Scientist: This site on a sigma-70 family RNA polymerase sigma factor from Actinomycetes mixes nonpolar side chains with acids and arginines, mostly on helices. How does a binder cover the greasy parts while accommodating the charges?

The target is: MESPDELTRLALAARDGRDPWAVEDFVRAVQGDVWRLCAHLGDADRADDLAQDCFVRVLRSLRSFRGDAPVRPWLFTIVRRVVADDIRARQRRRREPVAPAAAV

The starting 88-residue minibinder is: NSGRVLTKKEKQDLISLIAYAIVSGKPEEDEEIEAYLNKVLERYSASQALEALELLYEKGLITEEEYKRHRKILEKLKKERKRRGLEQ

A model of the two together, with the target as the first chain:
């Protein structure tokens, strides 16, 4: 196989990014793993929507990715955060009444 | 390219490409955003790109300000491509 950092190379190419095909290559390289993690941490019924949210969030953060370490841990930190935020948001909706003011 | 029906995978790819233009494009980068989008439009139509933009907004994945800015850019590109016979 090529370098263990091939995914990191794709991320850097997308980050430096005046080439949509580099962005496409990066997303395609990670989409299966992102989807599977979303399904595992959340649930399979929501995995497509969660994965899309993850990609938007990853792409927002990509320009700040430093490239001095492998991209996969950085990527999965974002995925875990997106899923956690979704779980919290769903819990609020499930228990949230109409009342605007939380007394106490 | 223009007007063809996209597969599910192609739609997902386009959504990601449009999302990157929006979320990575910080202020005063409109020229770079246009260049990027012109490359995207070599493979996809401006109408398809606008549909991807609408979906991102409907799903709450971009802000209203991001939506308005990029809609304006894509509509500009769509008009330019119509004049050149590259868009319907």
């Amino acid at each position: 196989m090529e370098s263990p950092d091939e995914l990191t190379r794709l991320a850097l190419a997308a980050r430096d990014g005046r080439d949509p095909w580099a962005v496409e290559d990066f997303v395609r390289a990670v989409q299966g793993d992102v989807w599977r993690l979303c399904a595992h941490l959340g649930d399979a019924d929501r995995a497509d929507d969660l994965a899309q949210d993850c990609f938007v969030r990853v792409l927002r953060s990509l320009r700040s990715f430093r490239g001095d370490a492998p991209v996969r841990p950085w990527l999965f930190t974002i995925v875990r955060r997106v899923v956690a935020d979704d779980i919290r948001a769903r819990q609020r909706r499930r228990r949230e009444p109409v009342a605007p003011a939380a007394a106490v | 390219n223009s007007g063809r029906v996209l597969t599910k995978k192609e739609k997902q790819d386009l959504i990601s490409l449009i999302a990157y233009a929006i979320v990575s494009g910080k202020p005063e980068e409109d020229e770079e955003i246009e260049a990027y989008l012109n490359k995207v439009l070599e493979r996809y139509s401006a109408s398809q790109a606008l549909e991807a933009l609408e979906l991102l907004y409907e799903k709450g994945l971009i802000t209203e300000e991001e939506y308005k800015r990029h809609r304006k850019i894509l509509e500009k590109l769509k008009k330019e491509r119509k004049r050149r016979g590259l868009e319907q």

Colleague: We can compare mutants with the baseline, the best design so far. All structures and outcomes here are computed, and none is measured.

Scientist: How does I15T, in the binder's first helix, fare?

Colleague: About equally, by prediction. Isoleucine only grazes target Q52, and the smaller, polar threonine sits against it without evident benefit.

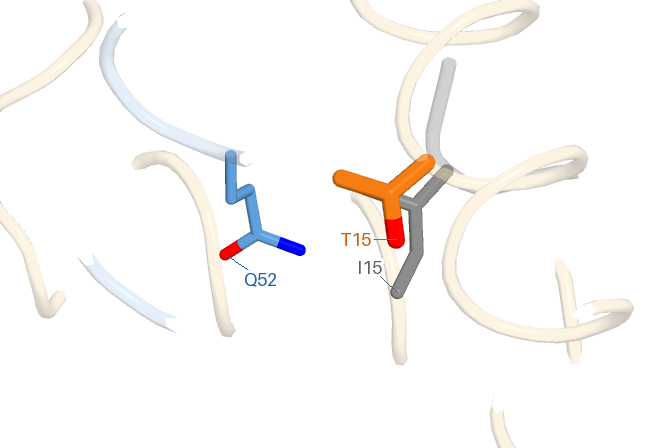
I15T beside target Q52, with the old side chain gray, the new one orange and target residues blue. The close-ups each come from a single predicted structure, whose polar contacts are dashed; some don't hold up in repeat predictions, and the text doesn't count them.

Scientist: Is I62W, in a binder loop, harmful or helpful?

Colleague: Harmful, the predictions say. Isoleucine brushes target R60, while tryptophan lies against both V56 and R60. The added contact doesn't explain the loss, though the large ring may strain the loop.

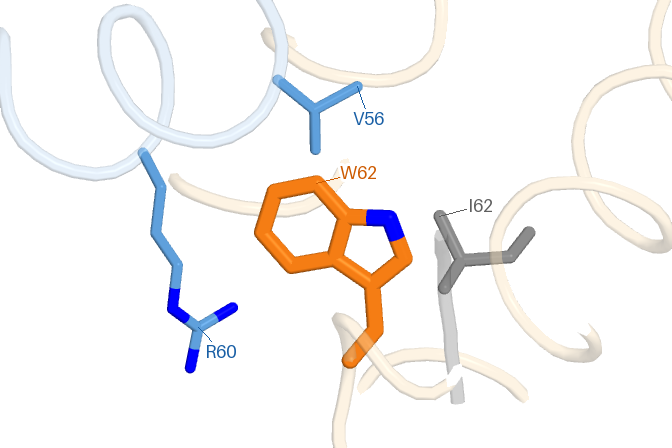
I62W with target V56 and R60.

Scientist: Does binding drop with K59T, in the third helix?

Colleague: Yes, predicted binding drops sharply. Lysine forms a salt bridge with target D49 and a hydrogen bond with Q52. Threonine, short and uncharged, loses both, which probably explains the fall. Binder K9 also ends up near the like-charged target R28.

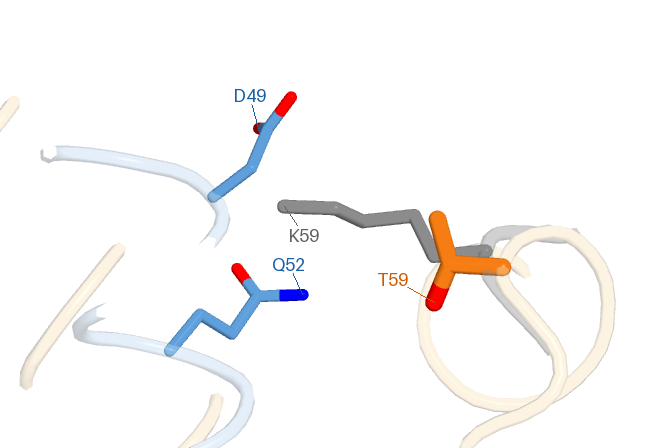
K59T with target D49 and Q52.

Scientist: Does the loop change L61F make a better binder?

Colleague: No, they're predicted to be on par. Both residues rest on target D53 and V56 and hydrogen-bond to R60 through the backbone. The ring also reaches Q52, apparently adding little.

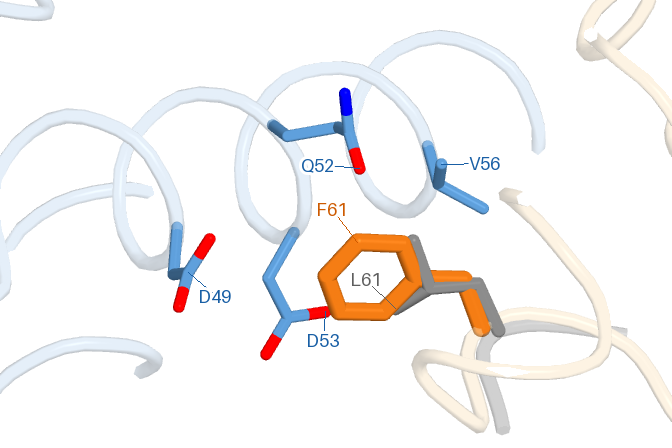
L61F with target D49, Q52, D53 and V56.

Scientist: Does D13I, in the first helix, hurt or help?

Colleague: It helps predicted binding and becomes the baseline. Aspartate pairs with target R28 but sits near the acidic E24. Isoleucine lies against both, so relieving repulsion and covering their carbon chains may outweigh the lost salt bridge. Binder K9 and Q12 also gain hydrogen bonds to target Q31.

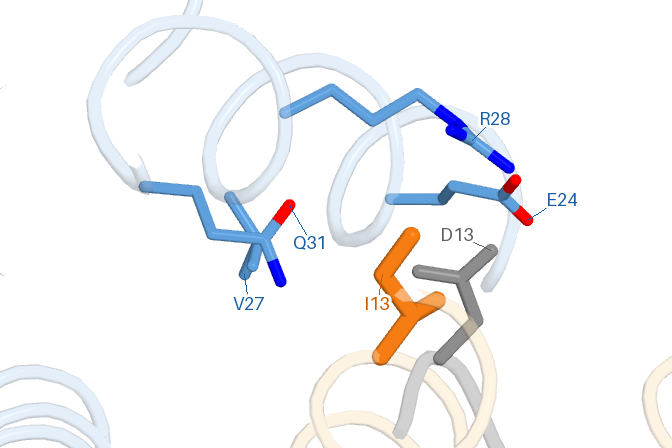
D13I with target E24, V27, R28 and Q31.

Scientist: Does L17Y, one helical turn along, leave binding better or worse?

Colleague: Much worse, as modelled. Leucine nestles against target P20, V23 and E24. Tyrosine keeps those, reaches W21 and hydrogen-bonds to E24, but binder K9 and Q12 lose their hydrogen bonds to target Q31. The ring may be displacing the helix.

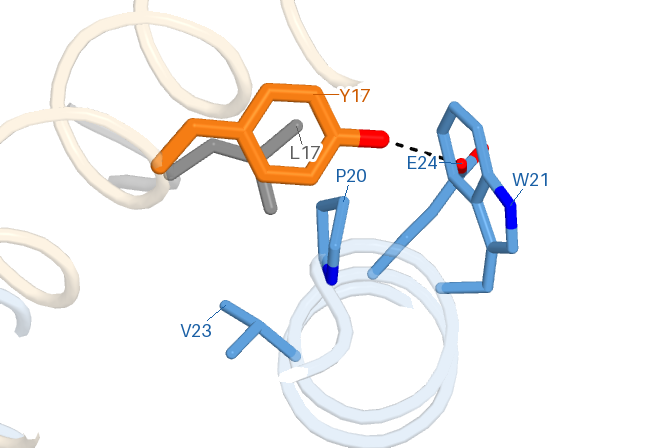
L17Y with target P20, W21, V23 and E24.

Scientist: How does L17A compare with the baseline?

Colleague: Far worse, by prediction. Alanine scarcely reaches target P20 and V23 and loses E24, presumably leaving bare the patch that leucine covers.

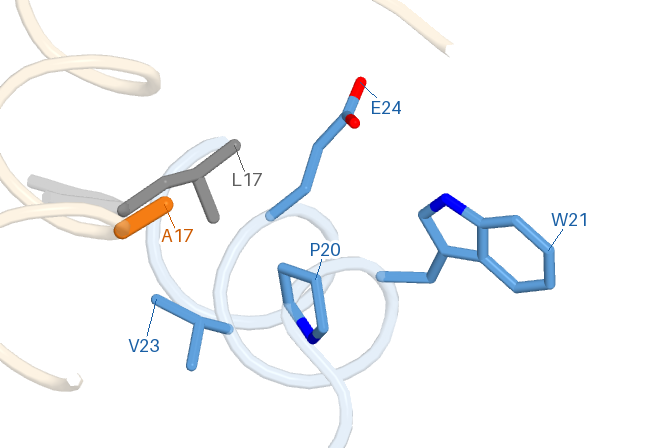
L17A with target P20, W21, V23 and E24.

Scientist: Is Y20D, also in the first helix, harmful or helpful?

Colleague: Helpful in the predictions, so it joins D13I in the baseline. Aspartate gives up tyrosine's hydrogen bonds to the backbone of target A14 and R15 but still touches V23 and L59. Binder K26 gains a hydrogen bond to the target's G17 backbone, and binder Q12 moves from target Q31 to Q52. The smaller residue may let the binder settle differently; nothing shows that its charge is responsible.

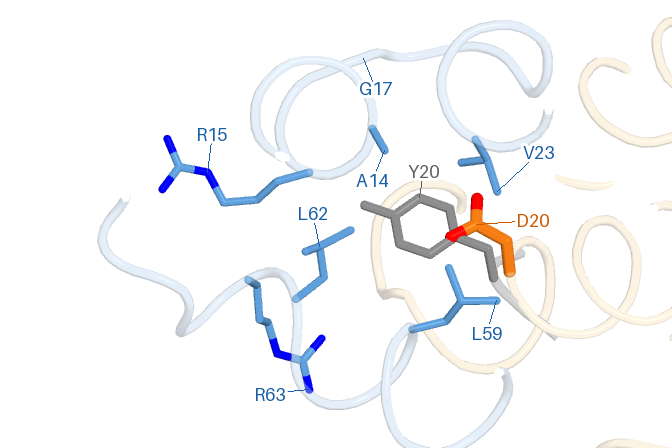
Y20D with target A14, R15, G17, V23, L59, L62 and R63.

Scientist: Does binding drop with Q12R, in the same helix?

Colleague: Yes, it's predicted to drop. Glutamine lies against target Q52 and F55 and hydrogen-bonds to the Q52 backbone. Arginine trades that for a hydrogen bond to Q31 and a salt bridge with D48, which seem a poor substitute.

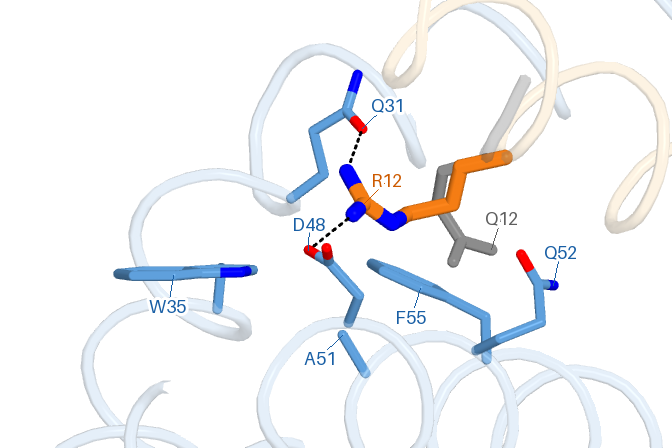
Q12R with target Q31, D48, A51, Q52 and F55.

Scientist: Is S16P a better binder than the baseline?

Colleague: No, a much poorer one is predicted. Serine touches target V27, and proline adds F55. But proline lacks the amide hydrogen a helix needs and probably distorts the first helix, consistent with binder K9 slipping against target Q31 and Q12 losing target Q52.

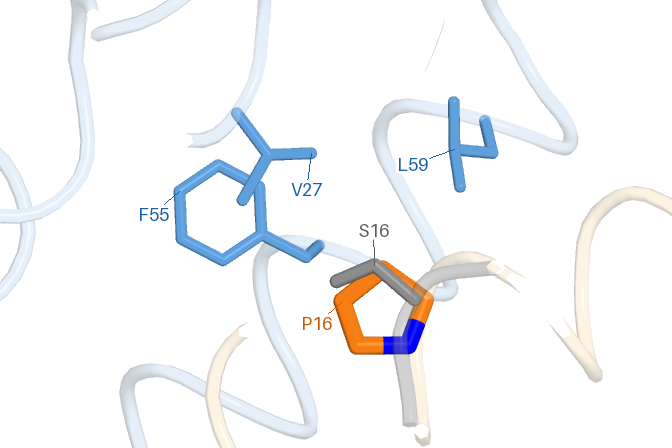
S16P with target V27, F55 and L59.

Scientist: Does K9A, early in that helix, hurt or help?

Colleague: Neither, by prediction. Alanine loses lysine's side-chain contact with target Q31 but keeps the backbone hydrogen bond, and binder K39 gains a salt bridge with target D19. The lysine looks dispensable.

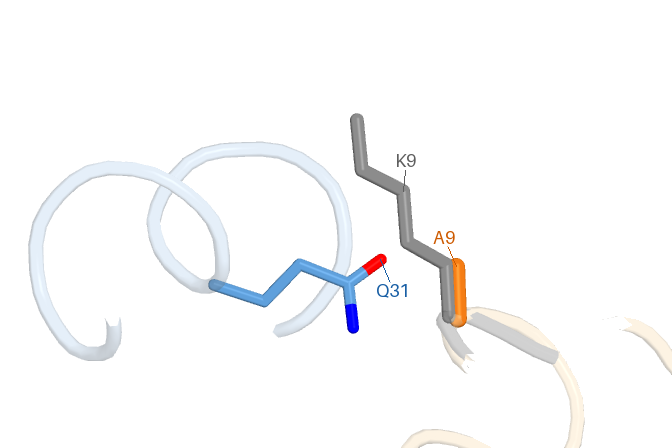
K9A with target Q31.

Scientist: Does Y57F, in the third helix, leave binding better or worse?

Colleague: Neither; predicted binding looks about equal. Neither ring makes lasting contact with the target, so the hydroxyl seems unimportant there.

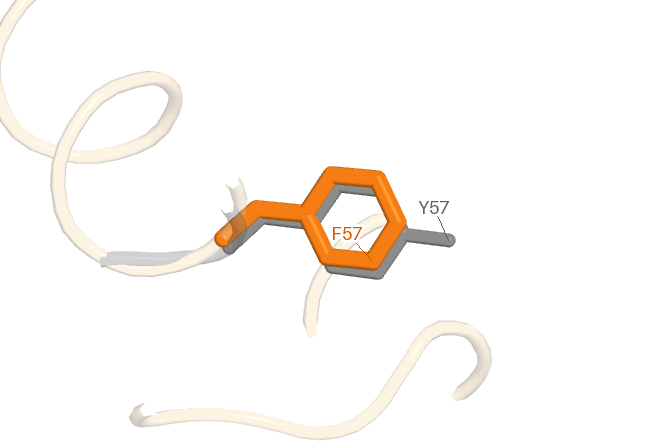
Y57F, with no target residue near enough to draw.

Scientist: How does Y36F, in the second helix, fare?

Colleague: About as well as the baseline, as modelled. Tyrosine touches target D19 and P20, while phenylalanine keeps only P20. Contact with D19 through this residue appears optional.

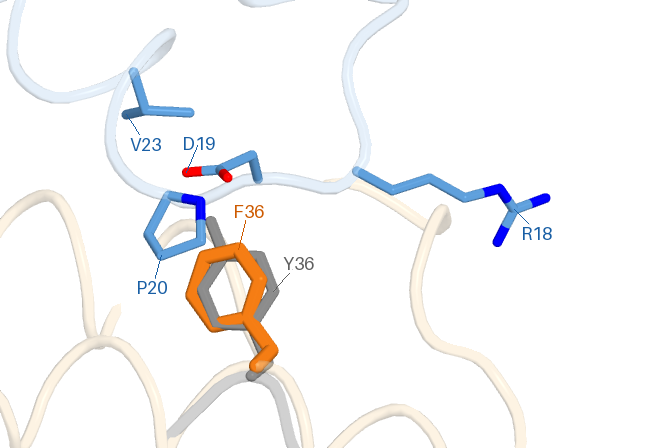
Y36F with target R18, D19, P20 and V23.

Scientist: Is Q12L harmful or helpful?

Colleague: Neither, the predictions suggest. Leucine loses glutamine's hydrogen bond but stays against target Q52 and F55 and adds A51, while binder K39 pairs with target D19. Set beside arginine, this suggests that covering Q52 and F55 matters more than the hydrogen bond.

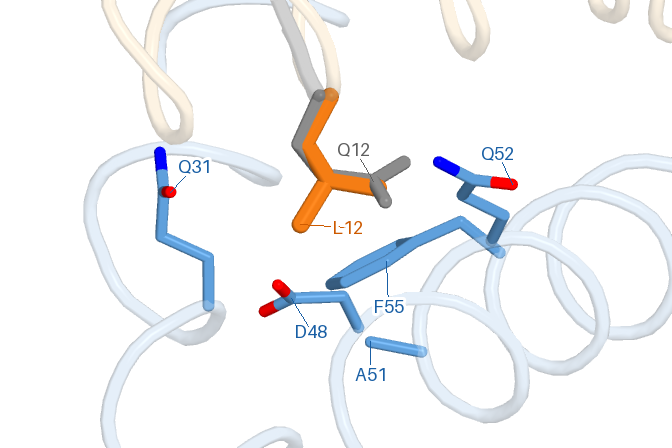
Q12L with target Q31, D48, A51, Q52 and F55.

Scientist: Does binding drop with L17F?

Colleague: Yes, steeply, by prediction. Phenylalanine touches target P20, V23 and E24 as leucine does, but binder S16 loses target V27 and binder D20 loses target L59. Both aromatics seem too bulky here, and alanine too small.

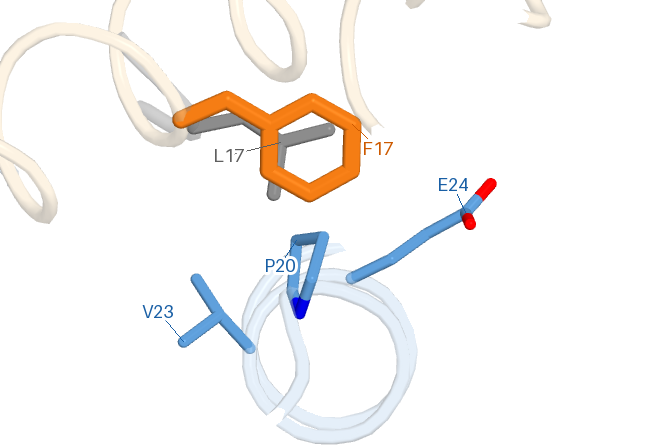
L17F with target P20, V23 and E24.

Scientist: Is K9F the better binder?

Colleague: No, it's modelled as on par with the baseline. The ring rests on target Q31 without lysine's backbone hydrogen bond, and binder K39 again pairs with target D19. Position 9 appears tolerant.

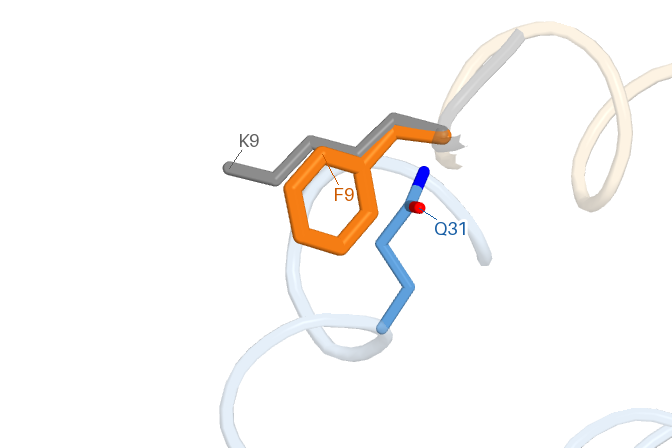
K9F with target Q31.

Scientist: Does Y44D, in the loop after the second helix, hurt or help?

Colleague: It hurts predicted binding. Tyrosine just grazes target E24, and aspartate makes no lasting contact. Binder S16 loses target V27, while binder E66 gains a salt bridge with target R60. These shifts don't clearly explain the loss; the ring might support the binder's own fold.

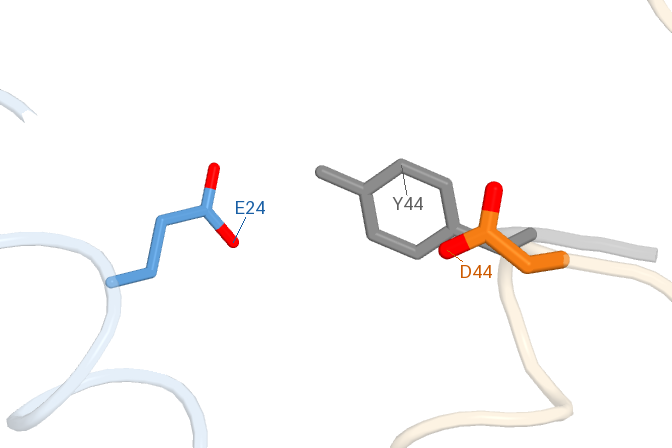
Y44D with target E24.

Scientist: Does E66Q, in the fourth helix, leave binding better or worse?

Colleague: Neither, by prediction. Glutamate pairs with target R60 in the starting design but has no persistent partner in the baseline, and glutamine finds none either.

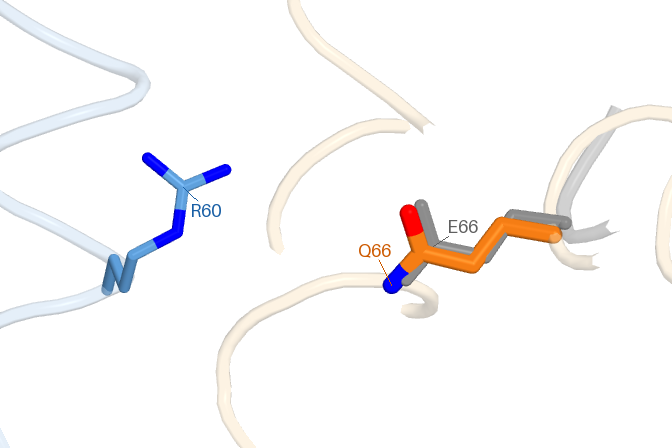
E66Q with target R60.

Scientist: Which design is best overall?

Colleague: The one carrying D13I and Y20D. It is predicted to bind far better than the start, with a confidently modelled interface.

Its sequence is: NSGRVLTKKEKQILISLIADAIVSGKPEEDEEIEAYLNKVLERYSASQALEALELLYEKGLITEEEYKRHRKILEKLKKERKRRGLEQ

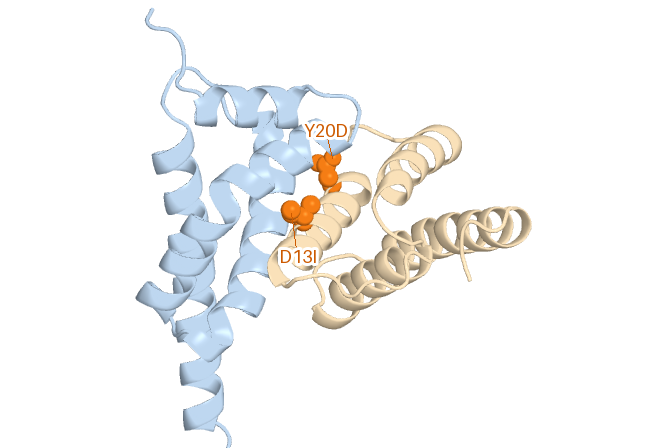
The final complex, with the target pale blue, the binder pale orange and the side chains that differ from the start as orange spheres.

Scientist: So what does this target want from a binder?

Colleague: The predictions favor an unbroken first helix with closely fitted side chains. That means leucine at binder position 17 against target P20, V23 and E24, nonpolar isoleucine at 13 across target E24 and R28, and aspartate over tyrosine at 20. Position 12 takes glutamine or leucine against target Q52 and F55. Beyond that helix, they favor lysine at 59, which in the final design pairs with target D49 and D53. Binder positions 9, 15, 36, 57, 61 and 66 tolerate the changes tried.

They disfavor aromatics or alanine at binder position 17, proline at 16, threonine at 59, arginine at 12, tryptophan at 62 and aspartate at 44. A new contact seems worth little here if it unseats the neighboring ones.